# A nanobody against a Mucoromycotina protein-tyrosine phosphatase

## The starting design and how it sits

The starting design is a 120-residue nanobody, and its target is a protein-tyrosine phosphatase from Mucoromycotina, possibly a single domain of the full protein.

Target sequence: MPGLPPLIPPFRFAAVEDNVFRGGFPKLRNLRFIKRLHLKTLLSLTPDPLPEEIQQFCNEQDITMIHLKVDKMKEDNIPLTYTRTIVAIQTIIDPTNLPIYIHCLDGSDVIGLVVGCLRKLEMWNTSSAMGEYLR

Starting nanobody: QVQLVESGGGLVQPGGSLRLSCAASGFTFSSSYMSWVRQAPGEGFEWVSSIVSRGRTIDGDSAKGRFTTSRDDAKNTLYLQMSNLQPEDTGVYYCATSKVLTFDDDYASWGQGTQVTVSS

Predicted complex (target, then binder):
């Protein structure tokens, strides 16, 4: 459409599955793109909560902001505890939170761990071994 | 100054009901996320439920199906309606506020709590 700037996704933005999105820290330039996702929840795995301008956007769009504090990554050590990983997974699989955008600072290591855990759970849920165990 | 004052706790028998209230002052209540957090004797804090500024509730596992969280922005008051109470629900119930939802007991402000005891 003439007259509108292009939509700019957050750094390393990707769809994980229907209504589940991942990426880096959202910036003001990303907000037009994010609005089109029609998010119910924005899950931040970051040292600090979202800045006030992004919080204002979420409030205007009725997006629930969840912050799971994750210390800054030092070297190659991912600073995400087992308990916080479980909380993140439980948040993502709860359909009342969808559509959801899950993010960290750069959209890579912390989010990669969480998505990896989610996909392992999904593989277990579809296998005959998991089905027989959960019967 | 921010103040959160819980009330409505007490002694109930198993299966009973209580309604907790939290009177808030010193901040813009209508734009804040509000949470209930509890602490059983000798244990850490357990997040119970939250309600965002637009009234959406998010319930912890202990609250689902039994507890209802609500808010009255005109009265600056948060409520927790508890039903079918069991002995494991015994503890101190705290009201807390934040700008975003958190589960890490890293809330901006806390009340002093109200005691709930479920015993036959």
């Amino acid at each position: 459409m003439p007259g509108l700037p292009p939509l700019i996704p957050p750094f390393r933005f990707a769809a994980v599955e229907d209504n589940v999105f991942r990426g880096g820290f959202p910036k003001l330039r990303n907000l037009r793109f994010i609005k089109r996702l029609h998010l119910k929840t924005l899950l931040s795995l970051t040292p600090d909560p979202l800045p006030e301008e992004i919080q204002q956007f979420c409030n205007e769009q009725d997006i629930t902001m969840i912050h799971l504090k994750v210390d800054k990554m030092k070297e190659d050590n991912i600073p995400l505890t087992y308990t916080r990983t479980i909380v993140a997974i439980q948040t993502i699989i709860d359909p009342t939170n969808l559509p959801i955008y899950i993010h960290c600072l750069d959209g890579s290591d912390v989010i990669g761990l969480v998505v990896g855990c989610l996909r392992k759970l999904e593989m277990w849920n579809t296998s005959s071994a998991m089905g027989e165990y959960l019967r | 100054q921010v103040q959160l004052v819980e009330s409505g706790g007490g002694l109930v028998q198993p299966g009973g009901s209580l309604r907790l209230s939290c009177a808030a002052s010193g901040f813009t209540f209508s734009s804040s996320y509000m949470s209930w957090v509890r602490q059983a004797p000798g244990e850490g804090f357990e997040w119970v439920s939250s309600i965002v500024s637009r009234g959406r509730t998010i319930d912890g596992d202990s609250a689902k199906g039994r507890f209802t969280t609500s808010r009255d922005d005109a009265k600056n008051t948060l409520y927790l309606q508890m039903s079918n109470l069991q002995p494991e629900d015994t503890g101190v119930y705290y009201c807390a506020t934040s700008k975003v939802l958190t589960f890490d007991d890293d809330y901006a402000s806390w009340g002093q709590g109200t005691q709930v005891t479920v015993s036959s």

All structures and outcomes here come from computation, and no affinity has been measured. Residues are numbered sequentially along each chain, without an antibody numbering scheme.

The nanobody sits against a target strand running from Thr64 to Lys69. In CDR3, Leu101 forms backbone-to-backbone hydrogen bonds with the target's Met65 and His67, and rests its side chain on Ile66. Its neighbor Val100 lies against the target's Pro49, Gln55 and Met65, while Phe103 covers Ile66, Leu68 and Val87. The binder's Lys99 and Asp104 form salt bridges with Glu52 and Arg84, respectively, on target helices.

From CDR1, Tyr33 leans on the target's Met65 and hydrogen-bonds to its backbone. In CDR2, Arg54 reaches the target's Asn59 and Asp62, and Arg56 sits among Lys40, Thr64, Thr96 and Asn97.

Each step mutates the nanobody and is compared with the baseline, the best design up to that point.

## CDR2 and CDR3 along the target strand

Step 1 changes Val52 to Thr and Ile58 to Val, both in CDR2. With these mutations, the predicted affinity for the target rises. Position 52 only grazes the target's Thr64 before and after, and position 58 has no lasting contact in either form. Threonine adds a hydroxyl while keeping valine's shape, and valine is one carbon smaller than isoleucine, but the contacts do not explain the gain. Both mutations enter the baseline.

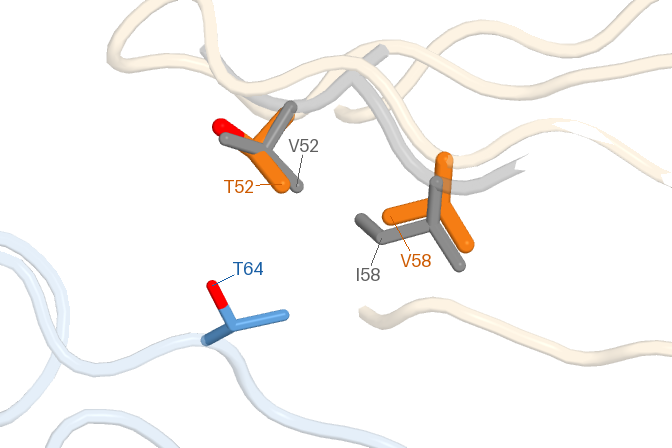
Val52 to Thr and Ile58 to Val near the target's Thr64, with old side chains in gray, new ones in orange and target residues in blue. Throughout, dashed lines are the polar contacts of just the one model drawn; some don't hold up in repeat predictions, and the text doesn't count them.

Step 2 changes Ser53 to Pro in CDR2, and Val100 to Phe and Leu101 to Val in CDR3. The modelled complex appears more stable than the baseline. Val100, which in the baseline rests only on the target's Met65, gives way to a ring that spans Pro49, Met65 and His67. Val101 keeps the backbone pairing and the contact with Ile66, while Pro53 gives up serine's faint touch on the target's Asn59.

Elsewhere, the binder's Arg56 gains a hydrogen bond to the backbone of Lys40, framework Lys64 forms a salt bridge with the target's Asp94, and Lys99 regains its starting bridge with Glu52. Broader coverage by the ring is a plausible cause of the improvement, though no mutation is isolated. All three are carried forward.

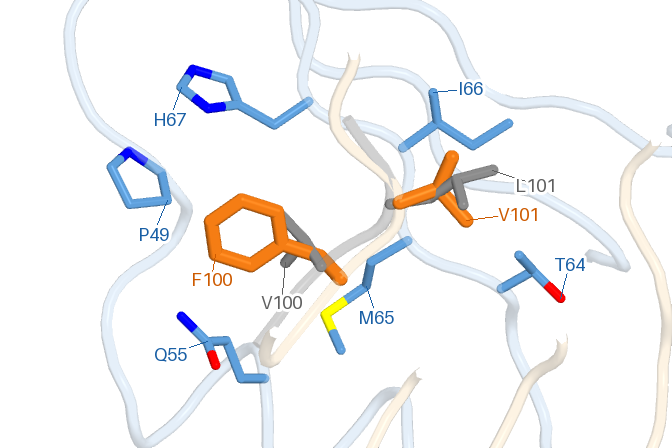
Leu101 to Val and Val100 to Phe, with the target's Pro49, Met65, Ile66 and His67.

Step 3 changes Arg56 to Thr, Val58 to Leu and Val101 to Tyr. The predicted verdict is strongly destabilizing for binding, and the nanobody has no reliable placement. In the baseline, Arg56 hydrogen-bonds to the target's Thr41, Thr64 and Asn97 and to the backbones of Lys40 and Thr96, despite the nearby positive charge of Lys40. Threonine is probably too short to span that group. Tyr101 may also crowd the strand pairing, whereas Val58 has only glancing contacts with Thr64 and Ile66 to lose. The baseline stays.

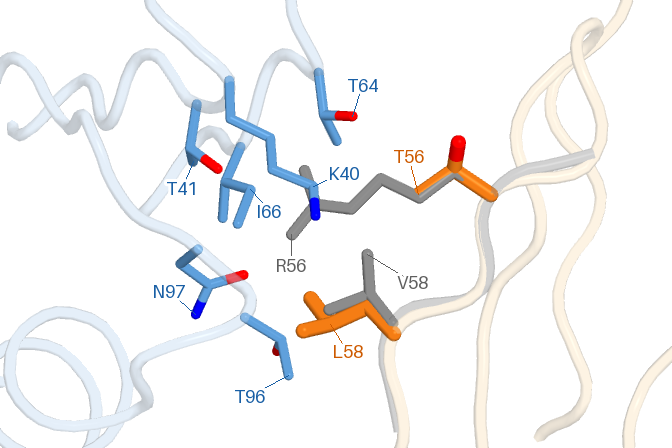
Arg56 to Thr and Val58 to Leu, laid onto the earlier design's pose near the target's Lys40, Thr41, Thr64, Ile66, Thr96 and Asn97.

## The side chains around Met65 and Ile66

Step 4 changes Tyr33 to Asp and Phe103 to Leu. The prediction is sharply reduced binding, with no dependable pose. Aspartate would put a short, charged side chain where Tyr33 covers the target's Met65 and reaches its backbone. Leucine stays hydrophobic but offers less surface to Ile66, Leu68 and Val87 than Phe103 does. Either lost ring could account for the result, and neither mutation is kept.

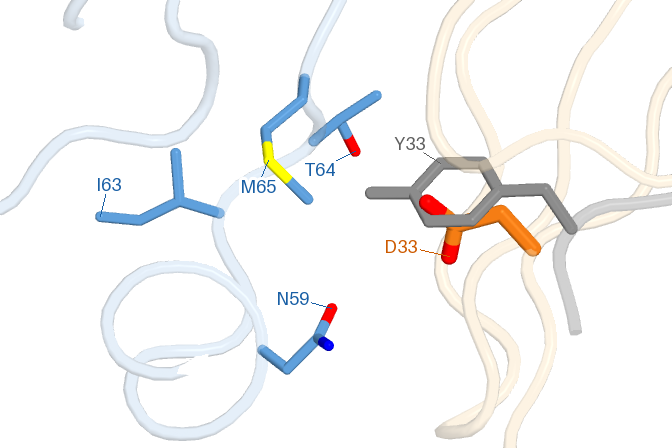
Tyr33 to Asp beside the target's Asn59, Ile63, Thr64 and Met65.

Step 5 changes Phe100 to Trp, Thr102 to Asp and Asp104 to Lys. Predicted affinity falls steeply. Trp100 retains the contacts with the target's Pro49, Met65 and His67 and adds Gln55, while position 102 just brushes His67 in both forms. The clear loss is at 104, where aspartate pairs with the target's Arg84 and hydrogen-bonds to the backbone of Lys69, and lysine holds on to nothing. Reversing the charge beside these basic residues is the likeliest cause, although the other mutations may contribute. The baseline is unchanged.

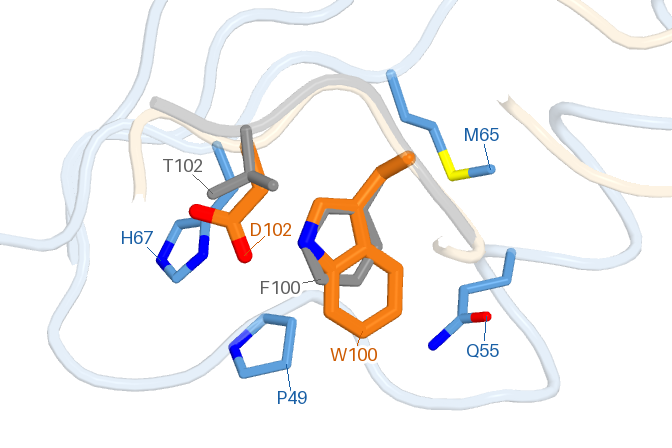
Phe100 to Trp and Thr102 to Asp, with the target's Pro49, Gln55, Met65 and His67.

Step 6 changes Phe100 to Val and Val101 to Tyr. The computed complex looks far less stable than the baseline, and its arrangement is uncertain. Valine would cover less of the target's Pro49, Met65 and His67 surface, but the earliest designs dock with Val100. Suspicion therefore falls more on Tyr101, shared with step 3. A large ring may not fit over Ile66 while the two backbones stay close enough to pair. Both mutations are dropped.

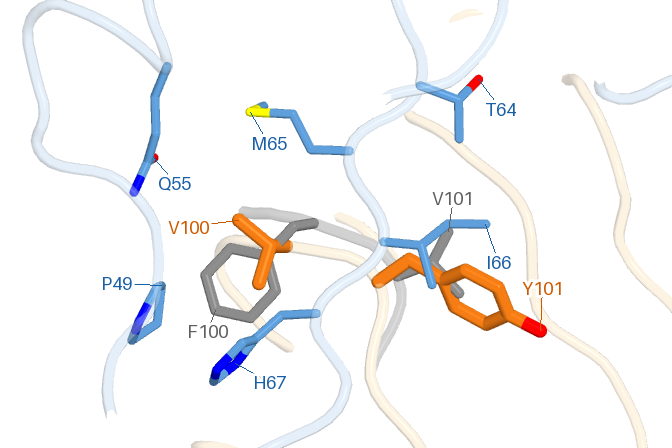
Phe100 to Val and Val101 to Tyr, with the target's Pro49, Gln55 and Thr64 through His67.

Step 7 changes Thr52 to Phe and Val101 to Gly. The pair is predicted to destabilize binding severely, and no convincing pose emerges. The binder's Thr52 by now rests against the target's Thr64, where phenylalanine would need much more room. Glycine can still make backbone hydrogen bonds, but it has no side chain to lay on Ile66 and is more flexible than valine, which favors an extended strand. Crowding, loosening or both could be responsible, and the baseline stands.

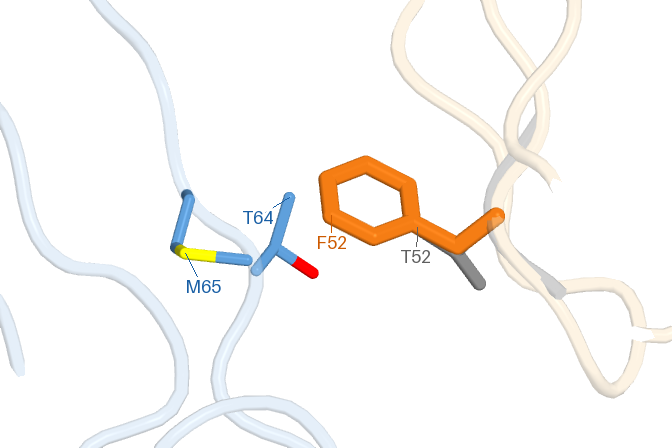
Thr52 to Phe, laid onto the earlier design's pose beside the target's Thr64 and Met65.

Step 8 changes Phe100 to Leu, Thr102 to Pro and Phe103 to Tyr. The computed call is much weaker binding, with the nanobody's position unresolved. Leu100 removes the ring over the target's Pro49, Met65 and His67. Thr102 hardly meets His67, but proline would constrain the backbone right beside the paired residue 101. Tyr103 would bring a hydroxyl to the nonpolar patch of Ile66, Leu68 and Val87. These possible costs cannot be separated, and none of the mutations is retained.

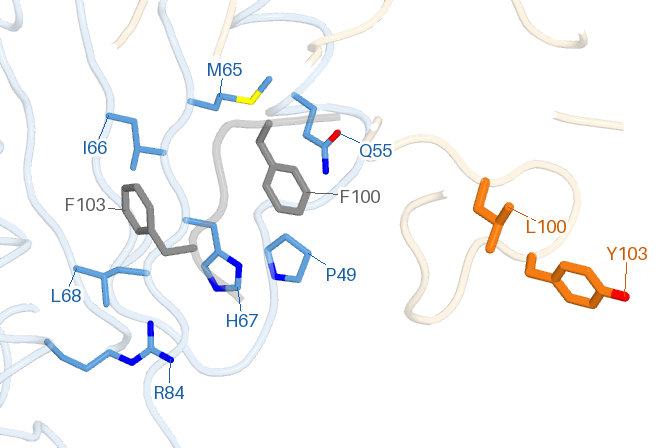
Phe103 to Tyr and Phe100 to Leu, laid onto the earlier design's pose with the target's Pro49, Met65, Ile66, His67, Leu68 and Arg84.

## The polar edges

Step 9 changes Thr52 to Leu, Arg54 to Asn and Asp104 to Trp. Modelled affinity drops a long way. Leu52 still lies against the target's Thr64. Asn54 loses arginine's hydrogen bond to the backbone of Asn59 and only skims Asp62, and the binder's Arg56 loses its bond to the backbone of Lys40. Trp104 settles against the target's Leu68 and Arg84, but gives up the salt bridge and the hydrogen bond to Lys69. The added nonpolar contact apparently cannot repay the polar losses at both edges, so the baseline remains.

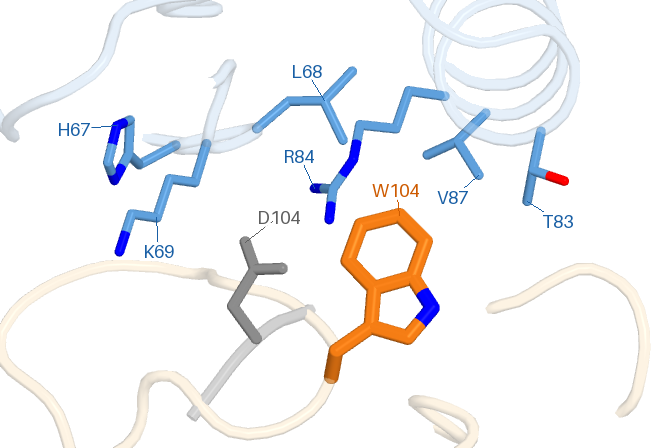
Asp104 to Trp among the target's His67, Leu68, Lys69, Thr83, Arg84 and Val87.

## Positions 33 and 100 and the neighboring loop residues

Step 10 changes Tyr33 to Trp and Phe100 to Trp. The complex is predicted to be much less stable than the baseline, and it lacks a well-defined pose. Both original rings touch the target's Met65, so enlarging them together may overfill that space. Trp100 does dock in step 5, which points toward Trp33 or the combination. Tryptophan also lacks the hydroxyl that probably makes Tyr33's bond to the target backbone. Neither mutation is adopted.

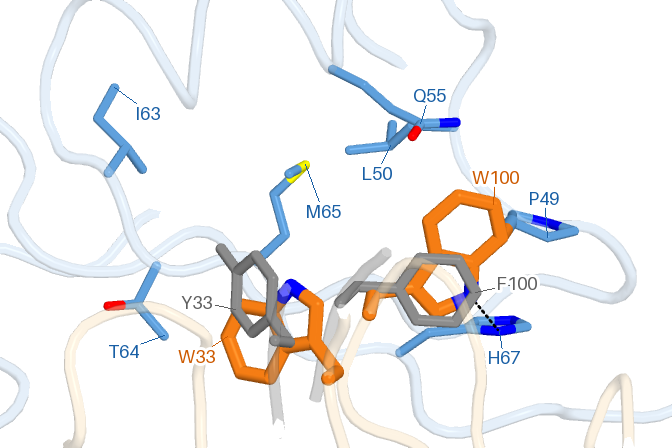
Phe100 to Trp and Tyr33 to Trp, with the target's Pro49, Gln55, Ile63, Met65 and His67.

Step 11 changes Tyr33 to Glu and Phe100 to His. The modelled effect on binding is heavily destabilizing, and the docking is unreliable. Glutamate's carboxylate cannot donate a hydrogen bond as tyrosine does, and histidine is smaller and more polar than phenylalanine. Both seem poor partners for the nonpolar side chain of the target's Met65. The baseline holds.

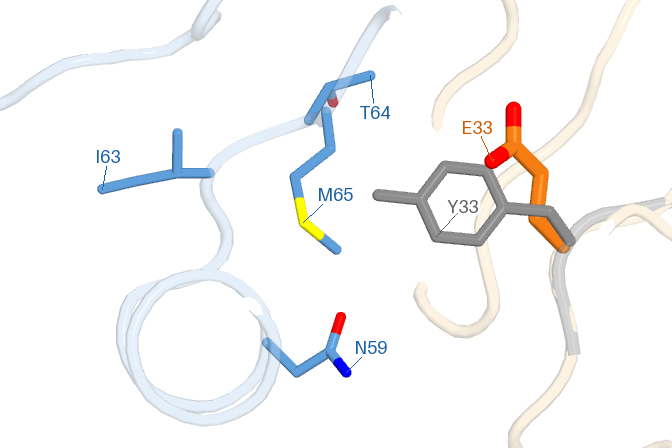
Tyr33 to Glu, laid onto the earlier design's pose near the target's Asn59, Ile63, Thr64 and Met65.

Step 12 changes Phe100 to Tyr and Asp105 to Leu. Here the prediction is enhanced binding. Tyr100 covers the same target residues as phenylalanine, Pro49, Met65 and His67, with no new hydrogen bond evident. Position 105 stays clear of the target in both forms. Removing its charge might influence the shape of CDR3, but the contacts leave the gain unexplained. Both mutations join the baseline.

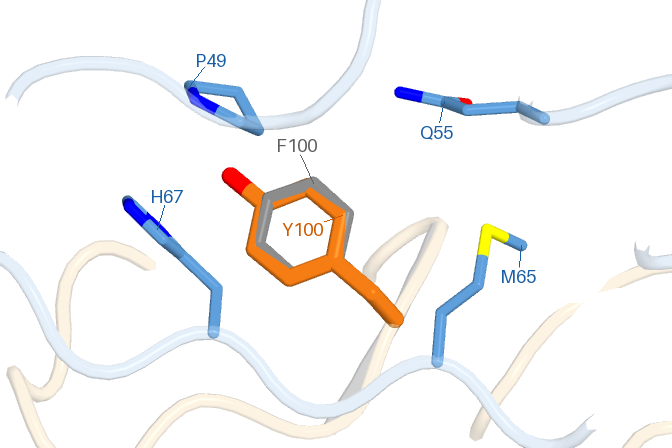
Phe100 to Tyr against the target's Pro49, Gln55, Met65 and His67.

Step 13 changes Tyr33 to Phe and Arg56 to Gly. Expected affinity falls sharply, and the model finds no trustworthy pose. Phe33 keeps the ring but lacks the hydroxyl for bonding to the backbone of the target's Met65. Gly56 removes the whole side chain that reaches Lys40, Thr41, Thr64, Thr96 and Asn97. With so much lost at once, the value of the hydroxyl alone remains open. The variant is set aside.

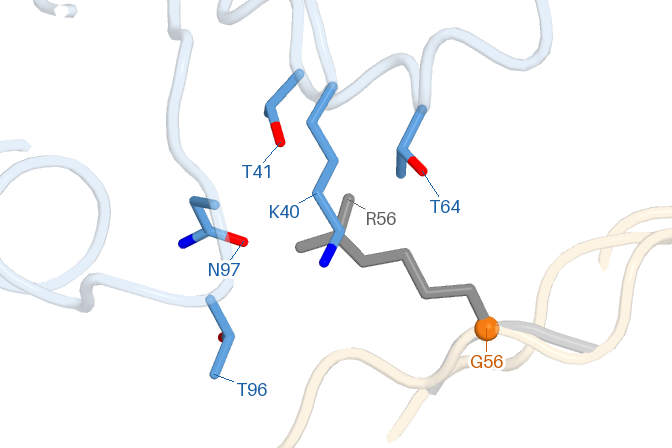
Arg56 to Gly, laid onto the earlier design's pose among the target's Lys40, Thr41, Thr64, Thr96 and Asn97.

Step 14 changes Tyr33 to Thr, Arg54 to Tyr and Val101 to Trp. The predicted complex appears far less stable than the baseline, with no settled orientation. Thr33 is probably too short to replace tyrosine on the target's Met65. Tyr54 removes a positive charge beside Asp62 and may lose the bond to Asn59. Trp101 places another large ring over Ile66, consistent with the crowding suspected for tyrosine there. Nothing is carried forward.

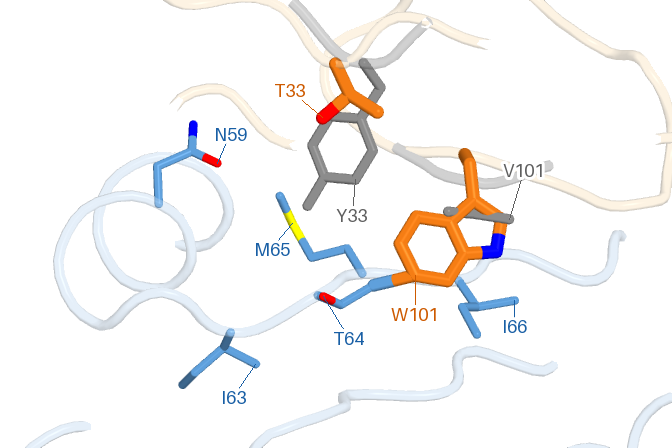
Val101 to Trp and Tyr33 to Thr, with the target's Asn59 and Ile63 through Ile66.

Step 15 changes Tyr100 to Phe and Ala108 to Asp. The computed verdict is roughly neutral for binding. Either ring at 100 covers the target's Pro49, Met65 and His67, and neither residue at 108 makes a sustained contact. Unless the two mutations offset each other, the hydroxyl at 100 matters little. That hints at a role for Leu105 in step 12 without establishing one. The baseline keeps Tyr100 and Ala108.

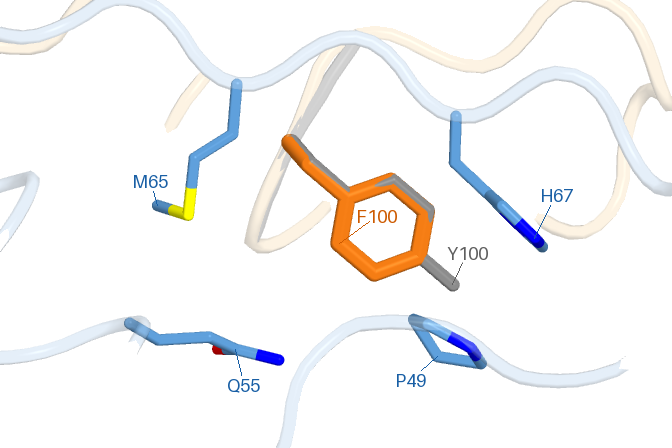
Tyr100 to Phe against the target's Pro49, Gln55, Met65 and His67.

## The resulting complex

The best design overall comes from step 12. It is predicted to bind far better than the start, and its interface is modelled with confidence. Its mutations are Val52 to Thr, Ser53 to Pro, Ile58 to Val, Val100 to Tyr, Leu101 to Val and Asp105 to Leu. The framework also takes part, with the binder's Asp61 hydrogen-bonding to the target's Gln90 and its Lys64 pairing with Asp94.

Final nanobody: QVQLVESGGGLVQPGGSLRLSCAASGFTFSSSYMSWVRQAPGEGFEWVSSITPRGRTVDGDSAKGRFTTSRDDAKNTLYLQMSNLQPEDTGVYYCATSKYVTFDLDYASWGQGTQVTVSS

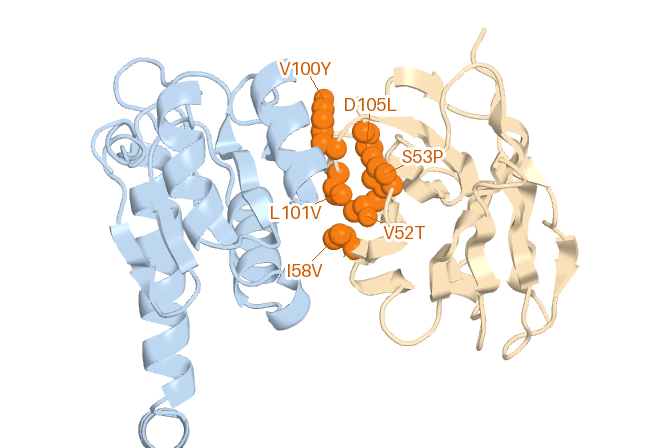
The whole final complex, with the target in pale blue, the binder in pale orange and the side chains that differ from the start as orange spheres.

## What this target wants from a binder

The predictions favor a CDR3 that pairs its backbone with the target's Met65 and His67, using valine or leucine at binder position 101 over Ile66. On either side, they favor phenylalanine or tyrosine at 100 for the Pro49, Met65 and His67 surface, and phenylalanine at 103 for Ile66, Leu68 and Val87. Tyr33 supplies both a ring and a hydrogen bond at the target's Met65, and every variant replacing it is predicted to fare far worse.

Around that core, the favored designs keep Arg56 for the hydrogen-bonding groups near the target's Thr64 and Asn97, Arg54 beside Asn59 and Asp62, and a small residue at binder position 52. They also match charges, with the binder's Asp104 facing Arg84, Lys99 facing Glu52 and Lys64 facing Asp94.

The predictions argue against aromatic residues or glycine at 101, short side chains at 56, loss of the acid at 104 and, more tentatively, proline at 102. Because every step combines mutations, these preferences are inferences from patterns across variants. The improved designs all preserve the strand pairing and its polar anchors, while adjusting position 100 or residues at the margin of the interface.